Side-chain replacements in a nanobody designed against an HTH cro/C1-type domain-containing protein

The target is an HTH cro/C1-type domain-containing protein.

Target sequence: MALKTRMKEYRARYQMSQEDLAGLVGVRRETIGNLEKGRYNPSLKLAMDIARVFETTVEELFWFTEE

Starting nanobody sequence, numbered sequentially along the chain: QVKLEESGGGLVQAGRSLRLSCAASEHLSNIDGSGWFRQAPGKERESVAVINEDGDRTSYADSVKGRFTISRDNAKKTLYLQMNSLKPEDTAVYYCAALSVDYGSGLSWGQGTQVTVSS

Co-folded model of the target and the binder:
């Protein structure tokens, strides 16, 4: 199962850098970058916090596919 | 749950400065991250500057780097945006935003304050 995300799309809507999002949700920029690349599964809290920033749901923002 | 109120906007000439303030109704210890966003007519809202809960990490849009400074004063429950060397392109409604630590609160937004920069 590979993690997929719409984070880049949503960040672009707000013209928000990875560092901007990281600051709002209290993580390092590298955490956001690795998440956008699907390199790990986010904690539930992190996923929910990011969804809140973008005014959307976790399910709209993240999903899994077979590799 | 967090109430936010912006002030300090107005009409200014290009090259001048403004300082925006955002008063929060709750202790800033209940705020994870906060920032300023802006929306020009016909455009989507965009990030301008963000600051983390400790105040030791800031980030800025490329278009405002070196001109704008975000800060927070926890004792006054206030977030600031110092805007120097203003340009007509900075004309927008400016919103402060804060992410509460409380579950279910989501990202809170102020009502917005208009900044108009004349050439």
């Amino acid at each position: 199962m590979a993690l997929k995300t719409r984070m880049k799309e949503y960040r672009a809507r707000y013209q928000m850098s990875q560092e901007d999002l990281a600051g709002l949700v209290g993580v390092r920029r590298e955490t956001i970058g690795n998440l956008e690349k699907g390199r790990y599964n986010p904690s539930l809290k992190l996923a929910m916090d990011i969804a809140r920033v973008f005014e959307t749901t976790v399910e709209e923002l993240f999903w899994f596919t077979e590799e | 749950q967090v109430k936010l109120e912006e002030s300090g906007g107005g009409l200014v000439q290009a090259g001048r400065s403004l300082r925006l303030s955002c008063a929060a109704s709750e202790h800033l210890s209940n705020i994870d991250g906060s920032g300023w966003f802006r929306q020009a007519p016909g455009k989507e809202r965009e990030s301008v500057a963000v600051i983390n809960e400790d105040g030791d990490r800031t980030s800025y849009a490329d278009s405002v780097k070196g001109r704008f400074t975000i800060s927070r004063d926890n004792a006054k429950k206030t977030l600031y945006l110092q805007m120097n060397s203003l340009k007509p392109e900075d004309t927008a409604v400016y919103y402060c935003a804060a992410l509460s630590v409380d579950y279910g609160s989501g990202l809170s937004w102020g009502q917005g304050t208009q900044v108009t920069v004349s050439s």

All structures and effects on binding described here are computed predictions, not measurements.

The first design has lysine in place of Asp32 in CDR1 and is predicted to improve binding greatly. The aspartate forms a salt bridge with target Lys45 but lies near the like charge of target Asp49. Lysine reverses this arrangement, packing against Asp49 and forming a salt bridge with it while sitting close to Lys45. Pairing with Asp49 appears to be the more favorable option, and this design becomes the parent sequence.

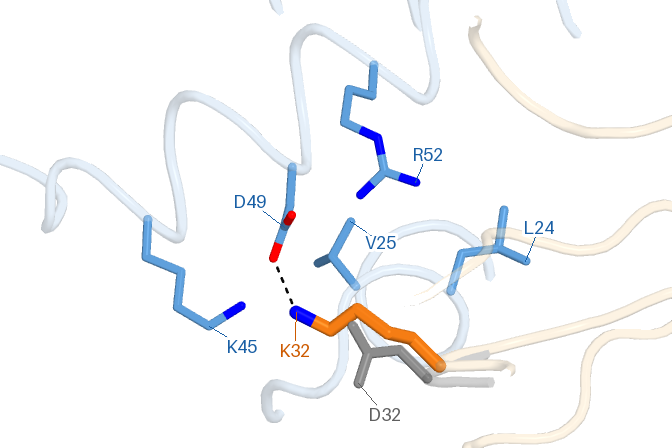
Lysine (orange) in place of Asp32 (gray), with target residues in blue, including Lys45 and Asp49. Dashes in these pictures mark polar contacts in a single prediction; the discussion ignores those that don't recur across predictions.

Proline in place of Ser100 in CDR3 is predicted to stabilize the complex. Both residues hydrogen-bond to target Arg52 through their backbone, so the gain involves no new contact. The proline ring may instead hold the loop in a shape suited to that bond. The replacement is carried forward.

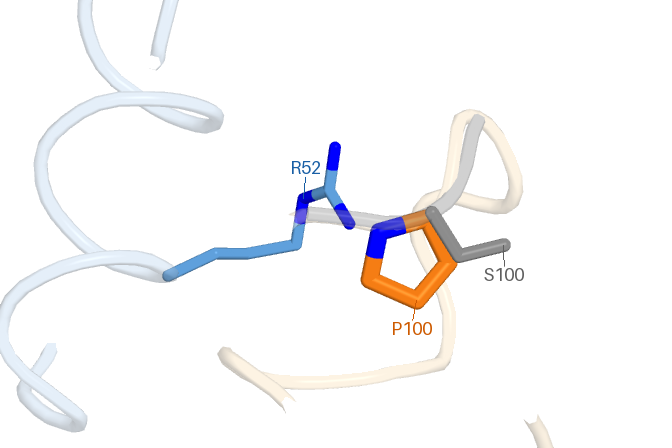
Proline in place of Ser100, with target Arg52.

A design with arginine in place of Gly33 and isoleucine in place of Gly35, both in CDR1, is a much poorer predicted binder. In the parent sequence, Gly33 forms a backbone-to-backbone hydrogen bond with target Leu24, and Gly35 grazes the same residue. The new design cannot be placed reliably on the target. Large side chains may crowd this close approach, although either replacement could be responsible.

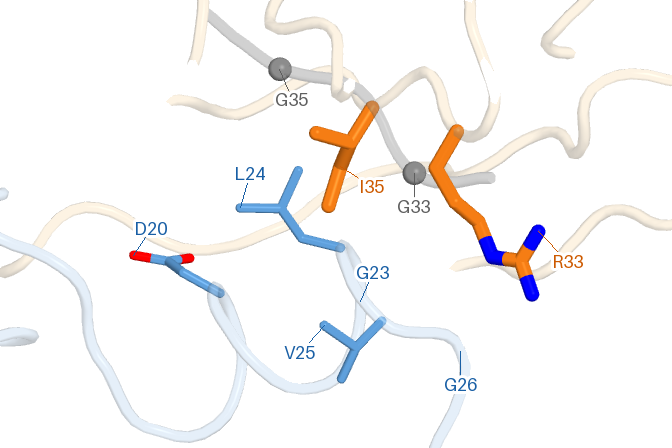
Arginine in place of Gly33 and isoleucine in place of Gly35, with target Gly23, Leu24 and Val25.

Proline in place of Tyr103, together with serine in place of Gly104, is predicted to improve binding. The tyrosine hydrogen-bonds to target Lys45 and packs against Lys45 and Asp49, whereas proline only brushes target Arg52. Neither residue at position 104 makes a lasting contact. Since contacts are lost, the benefit may come from a less flexible CDR3. Both replacements enter the parent sequence.

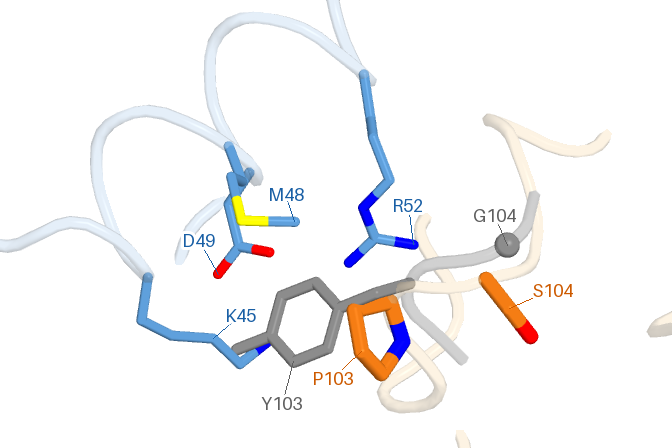
Proline in place of Tyr103 and serine in place of Gly104, with target Lys45, Asp49 and Arg52.

With serine in place of Arg57 in CDR2 and valine in place of Ser105 in CDR3, predicted binding is essentially unchanged. The hydrogen bond from Arg57 to the backbone of target Val27 disappears, while valine preserves the backbone bond to target Arg52 and nanobody Leu107 gains packing against target Glu55. These effects may be small or may cancel, and neither replacement is kept.

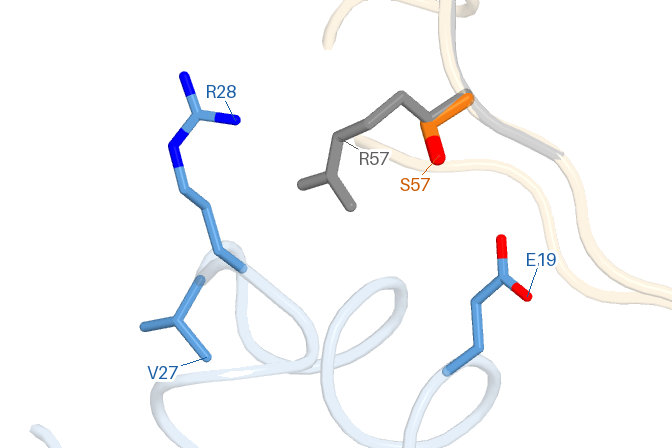
Serine in place of Arg57, with target Glu19, Val27 and Arg28.

Tryptophan in place of Leu99 in CDR3 is predicted to destabilize the complex severely. Leucine packs among target Val25, Asp49, Arg52 and Val53, and with tryptophan no dependable binding arrangement emerges. The site seems to require a close match in shape, which the bulky indole ring probably cannot provide.

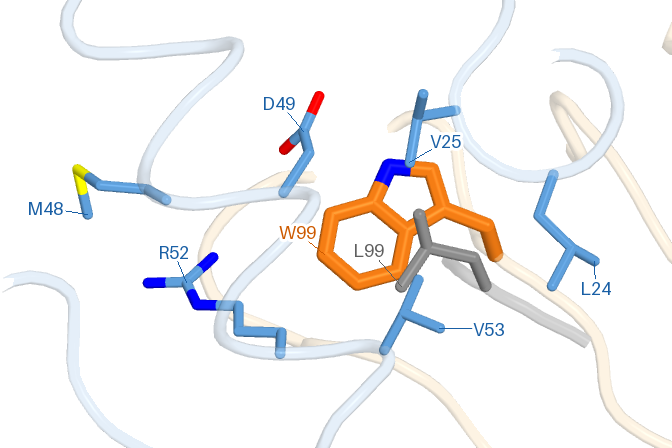
Tryptophan in place of Leu99, with target Val25, Asp49, Arg52 and Val53.

Combining asparagine in place of Pro100 with tyrosine in place of Pro103 is predicted to impair binding. Asparagine retains the backbone hydrogen bond to target Arg52, and tyrosine packs against target Met48 and Arg52, where proline makes only a glancing contact. The added packing evidently does not compensate, perhaps because the loop loses the restraint of two prolines. The parent sequence is retained.

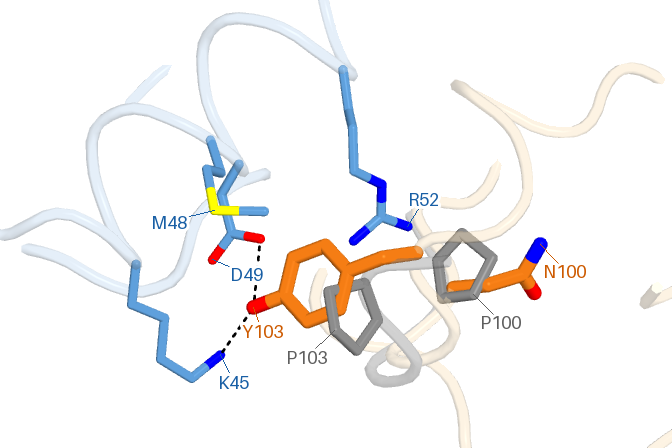
Asparagine in place of Pro100 and tyrosine in place of Pro103, with target Met48 and Arg52.

Glycine in place of Ser105 yields a poorer predicted binder. The backbone hydrogen bond to target Arg52 persists, so the contacts do not account for the decline. Valine is tolerated here in an earlier paired design, which suggests that the difficulty lies in the flexibility of glycine more than in the loss of the serine hydroxyl.

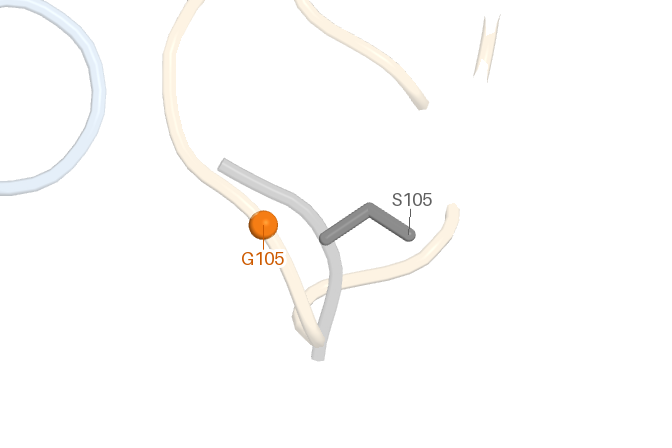
Glycine in place of Ser105, with no target residue near enough to be drawn.

Aspartate in place of Gly33, paired with tyrosine in place of Asp102 in CDR3, is predicted to impair binding severely. In the parent sequence, the backbone of Gly33 bonds to target Leu24 and that of Asp102 to target Arg52. The design has no reliably modelled position on the target. This again suggests little room for a side chain at position 33, but a contribution from Tyr102 cannot be excluded.

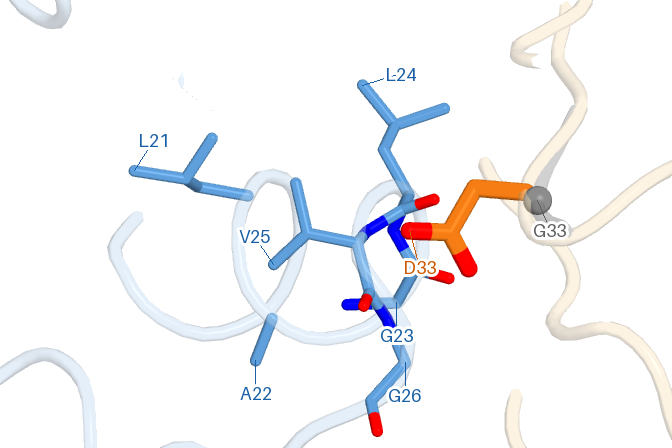
Aspartate in place of Gly33, laid onto the pose of the parent sequence, with target Gly23, Leu24 and Val25.

The design carrying serine in place of Gly35 and isoleucine in place of Leu99 is a far poorer predicted binder. Serine, like glycine, only skims target Leu24. Isoleucine packs against target Leu24 and Asp49 but gives up the leucine contacts with Val25, Arg52 and Val53. Nanobody Ser47 also loses its hydrogen bond to target Asp20, and nanobody Asn52 its packing against target Gly23. Branching nearer the backbone may spoil the fit at position 99, although that replacement is not tested alone.

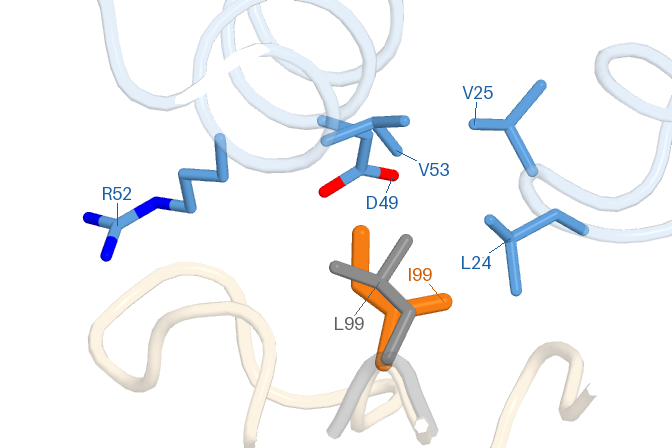
Isoleucine in place of Leu99, with target Leu24, Val25, Asp49, Arg52 and Val53.

Methionine in place of Ser34 in CDR1, with glycine in place of Pro100, is predicted to destabilize the complex. Position 34 stays in marginal contact with target Leu24, and glycine keeps the backbone bond to target Arg52, but nanobody Leu107 no longer packs against target Val53. A looser CDR3 is a plausible cause, and the parent sequence stands.

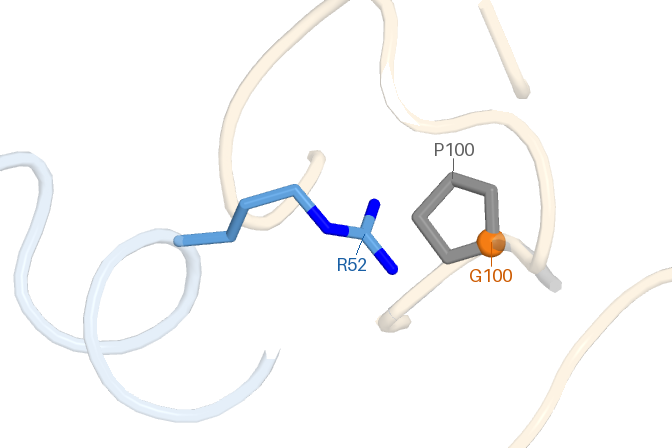
Glycine in place of Pro100, with target Arg52.

Glutamine in place of Leu99 is predicted to impair binding greatly. Firm packing gives way to faint contacts with target Leu24, Asp49, Arg52 and Val53, and nanobody Pro100 and Asp102 both lose their backbone hydrogen bonds to Arg52. The polar amide appears ill suited to this partly hydrophobic site, where leucine may also anchor the adjoining loop.

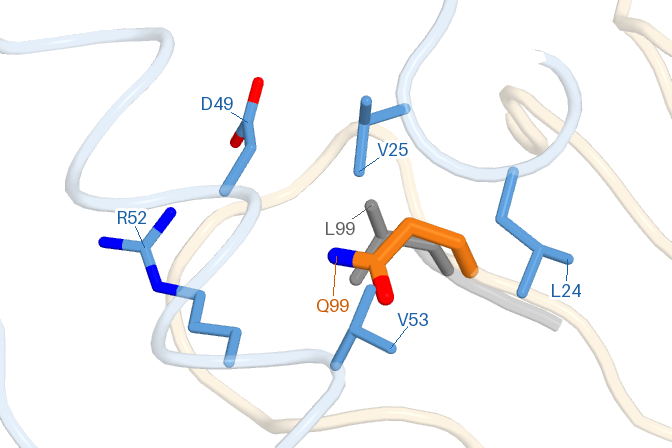
Glutamine in place of Leu99, with target Leu24, Asp49, Arg52 and Val53.

Threonine in place of Ser59 in CDR2 and glycine in place of Pro103 together give a much poorer predicted binder. Threonine preserves the packing against target Glu19 and the hydrogen bond to target Asp20, and glycine remains in light contact with target Arg52. Nanobody Val101 even gains a backbone bond to target Lys45. The contacts do not explain the loss, which could reflect greater loop flexibility or the added methyl group.

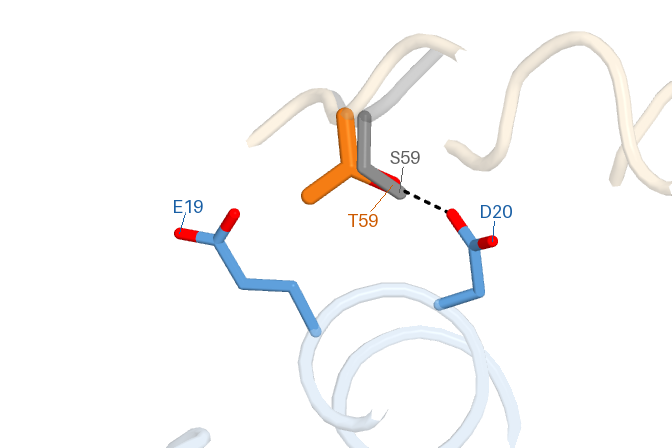
Threonine in place of Ser59, with target Glu19 and Asp20.

Methionine in place of Ser34, now with arginine in place of Gly106 in CDR3, is predicted to stabilize the complex. Methionine, like serine, scarcely reaches target Leu24, and position 106 has no persistent target contact before or after. Nanobody Leu107 gains packing against target Glu55, so the effect may be indirect, and it cannot be assigned to either replacement. Both are carried into the parent sequence.

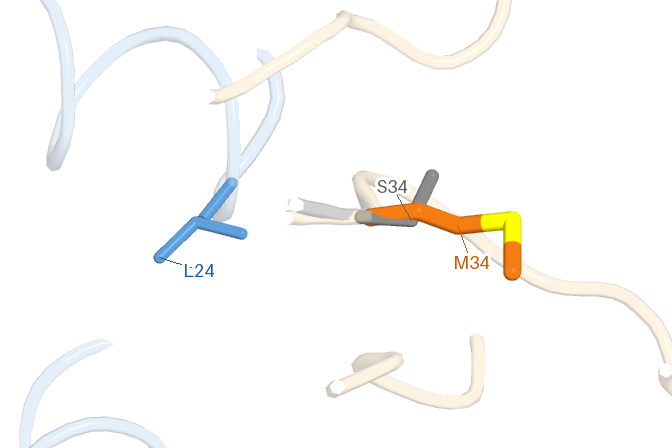
Methionine in place of Ser34, with target Leu24.

Restoring serine in place of Pro100 and tyrosine in place of Pro103 is predicted to impair binding. Serine keeps the backbone bond to target Arg52, tyrosine packs against target Lys45, Met48 and Asp49, and nanobody Leu107 gains a backbone bond to Arg52. In the framework, however, Arg45 loses its packing against target Tyr14, and Glu46 its hydrogen bond to target Gln15. The prolines may help to seat the nanobody as a whole, and they are retained.

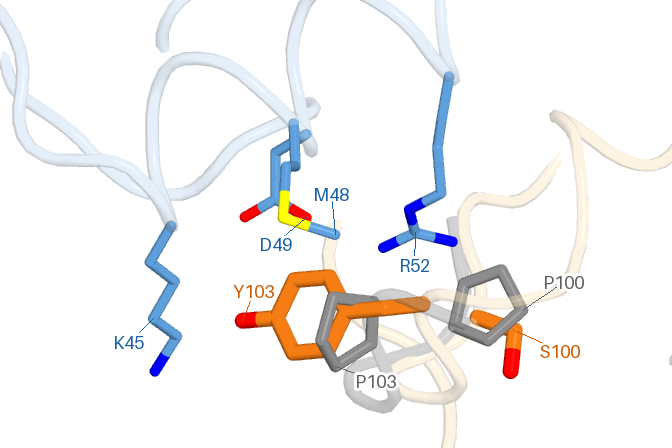
Serine in place of Pro100 and tyrosine in place of Pro103, with target Lys45, Met48, Asp49 and Arg52.

Valine in place of Lys32, combined with isoleucine in place of Leu99, is predicted to destabilize the complex strongly. Valine packs against target Val25 but cannot reproduce the lysine hydrogen bond to the Val25 backbone or the salt bridge with target Asp49. Isoleucine contacts target Leu24 and Val53, leaving Val25, Asp49 and Arg52. Nanobody Arg45, Asn52 and Leu107 also lose packing contacts. Either replacement could account for the decline, and neither is kept.

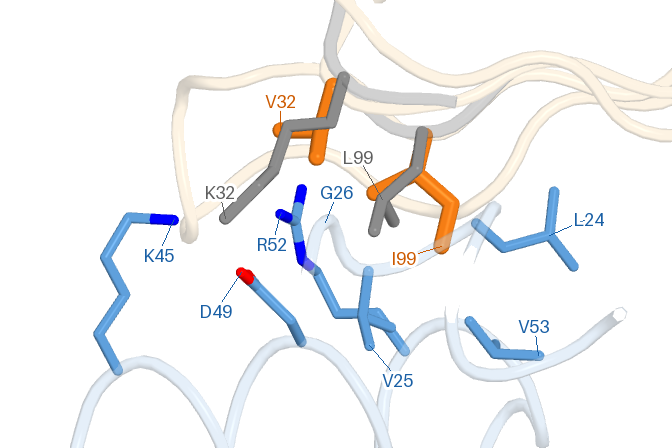
Valine in place of Lys32 and isoleucine in place of Leu99, with target Leu24, Val25, Asp49 and Val53.

The best design overall carries Lys32, Met34, Pro100, Pro103, Ser104 and Arg106. It is a far better predicted binder than the starting nanobody, and its interface is modelled with confidence.

Final sequence: QVKLEESGGGLVQAGRSLRLSCAASEHLSNIKGMGWFRQAPGKERESVAVINEDGDRTSYADSVKGRFTISRDNAKKTLYLQMNSLKPEDTAVYYCAALPVDPSSRLSWGQGTQVTVSS

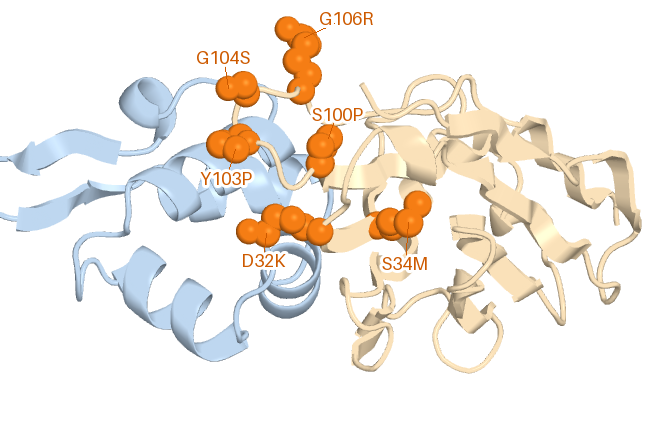
The final complex, with the target in pale blue, the nanobody in pale orange and side chains that differ from the start as orange spheres.

Against this target, the predictions favor lysine at nanobody position 32, paired with target Asp49, and leucine at position 99, fitted among target Val25, Asp49, Arg52 and Val53. They also favor a restrained CDR3 that presents backbone groups at positions 100, 102 and 105 to target Arg52, with proline at position 100 and, on less direct evidence, at 103. Glycine appears preferable at position 33, where the backbone meets target Leu24.

The rest of the modelled interface is little varied in these designs. Nanobody Phe37 and Val50 supply hydrophobic packing against target Met16 and Leu24, respectively, the small polar Ser47 and Ser59 hydrogen-bond to target Asp20, and Leu107 and Trp109 meet target Glu55. The predictions argue against aspartate at position 32, side chains at 33, bulky, polar or beta-branched residues at 99, and new glycines in CDR3. Additional contacts alone do not ensure better predicted binding.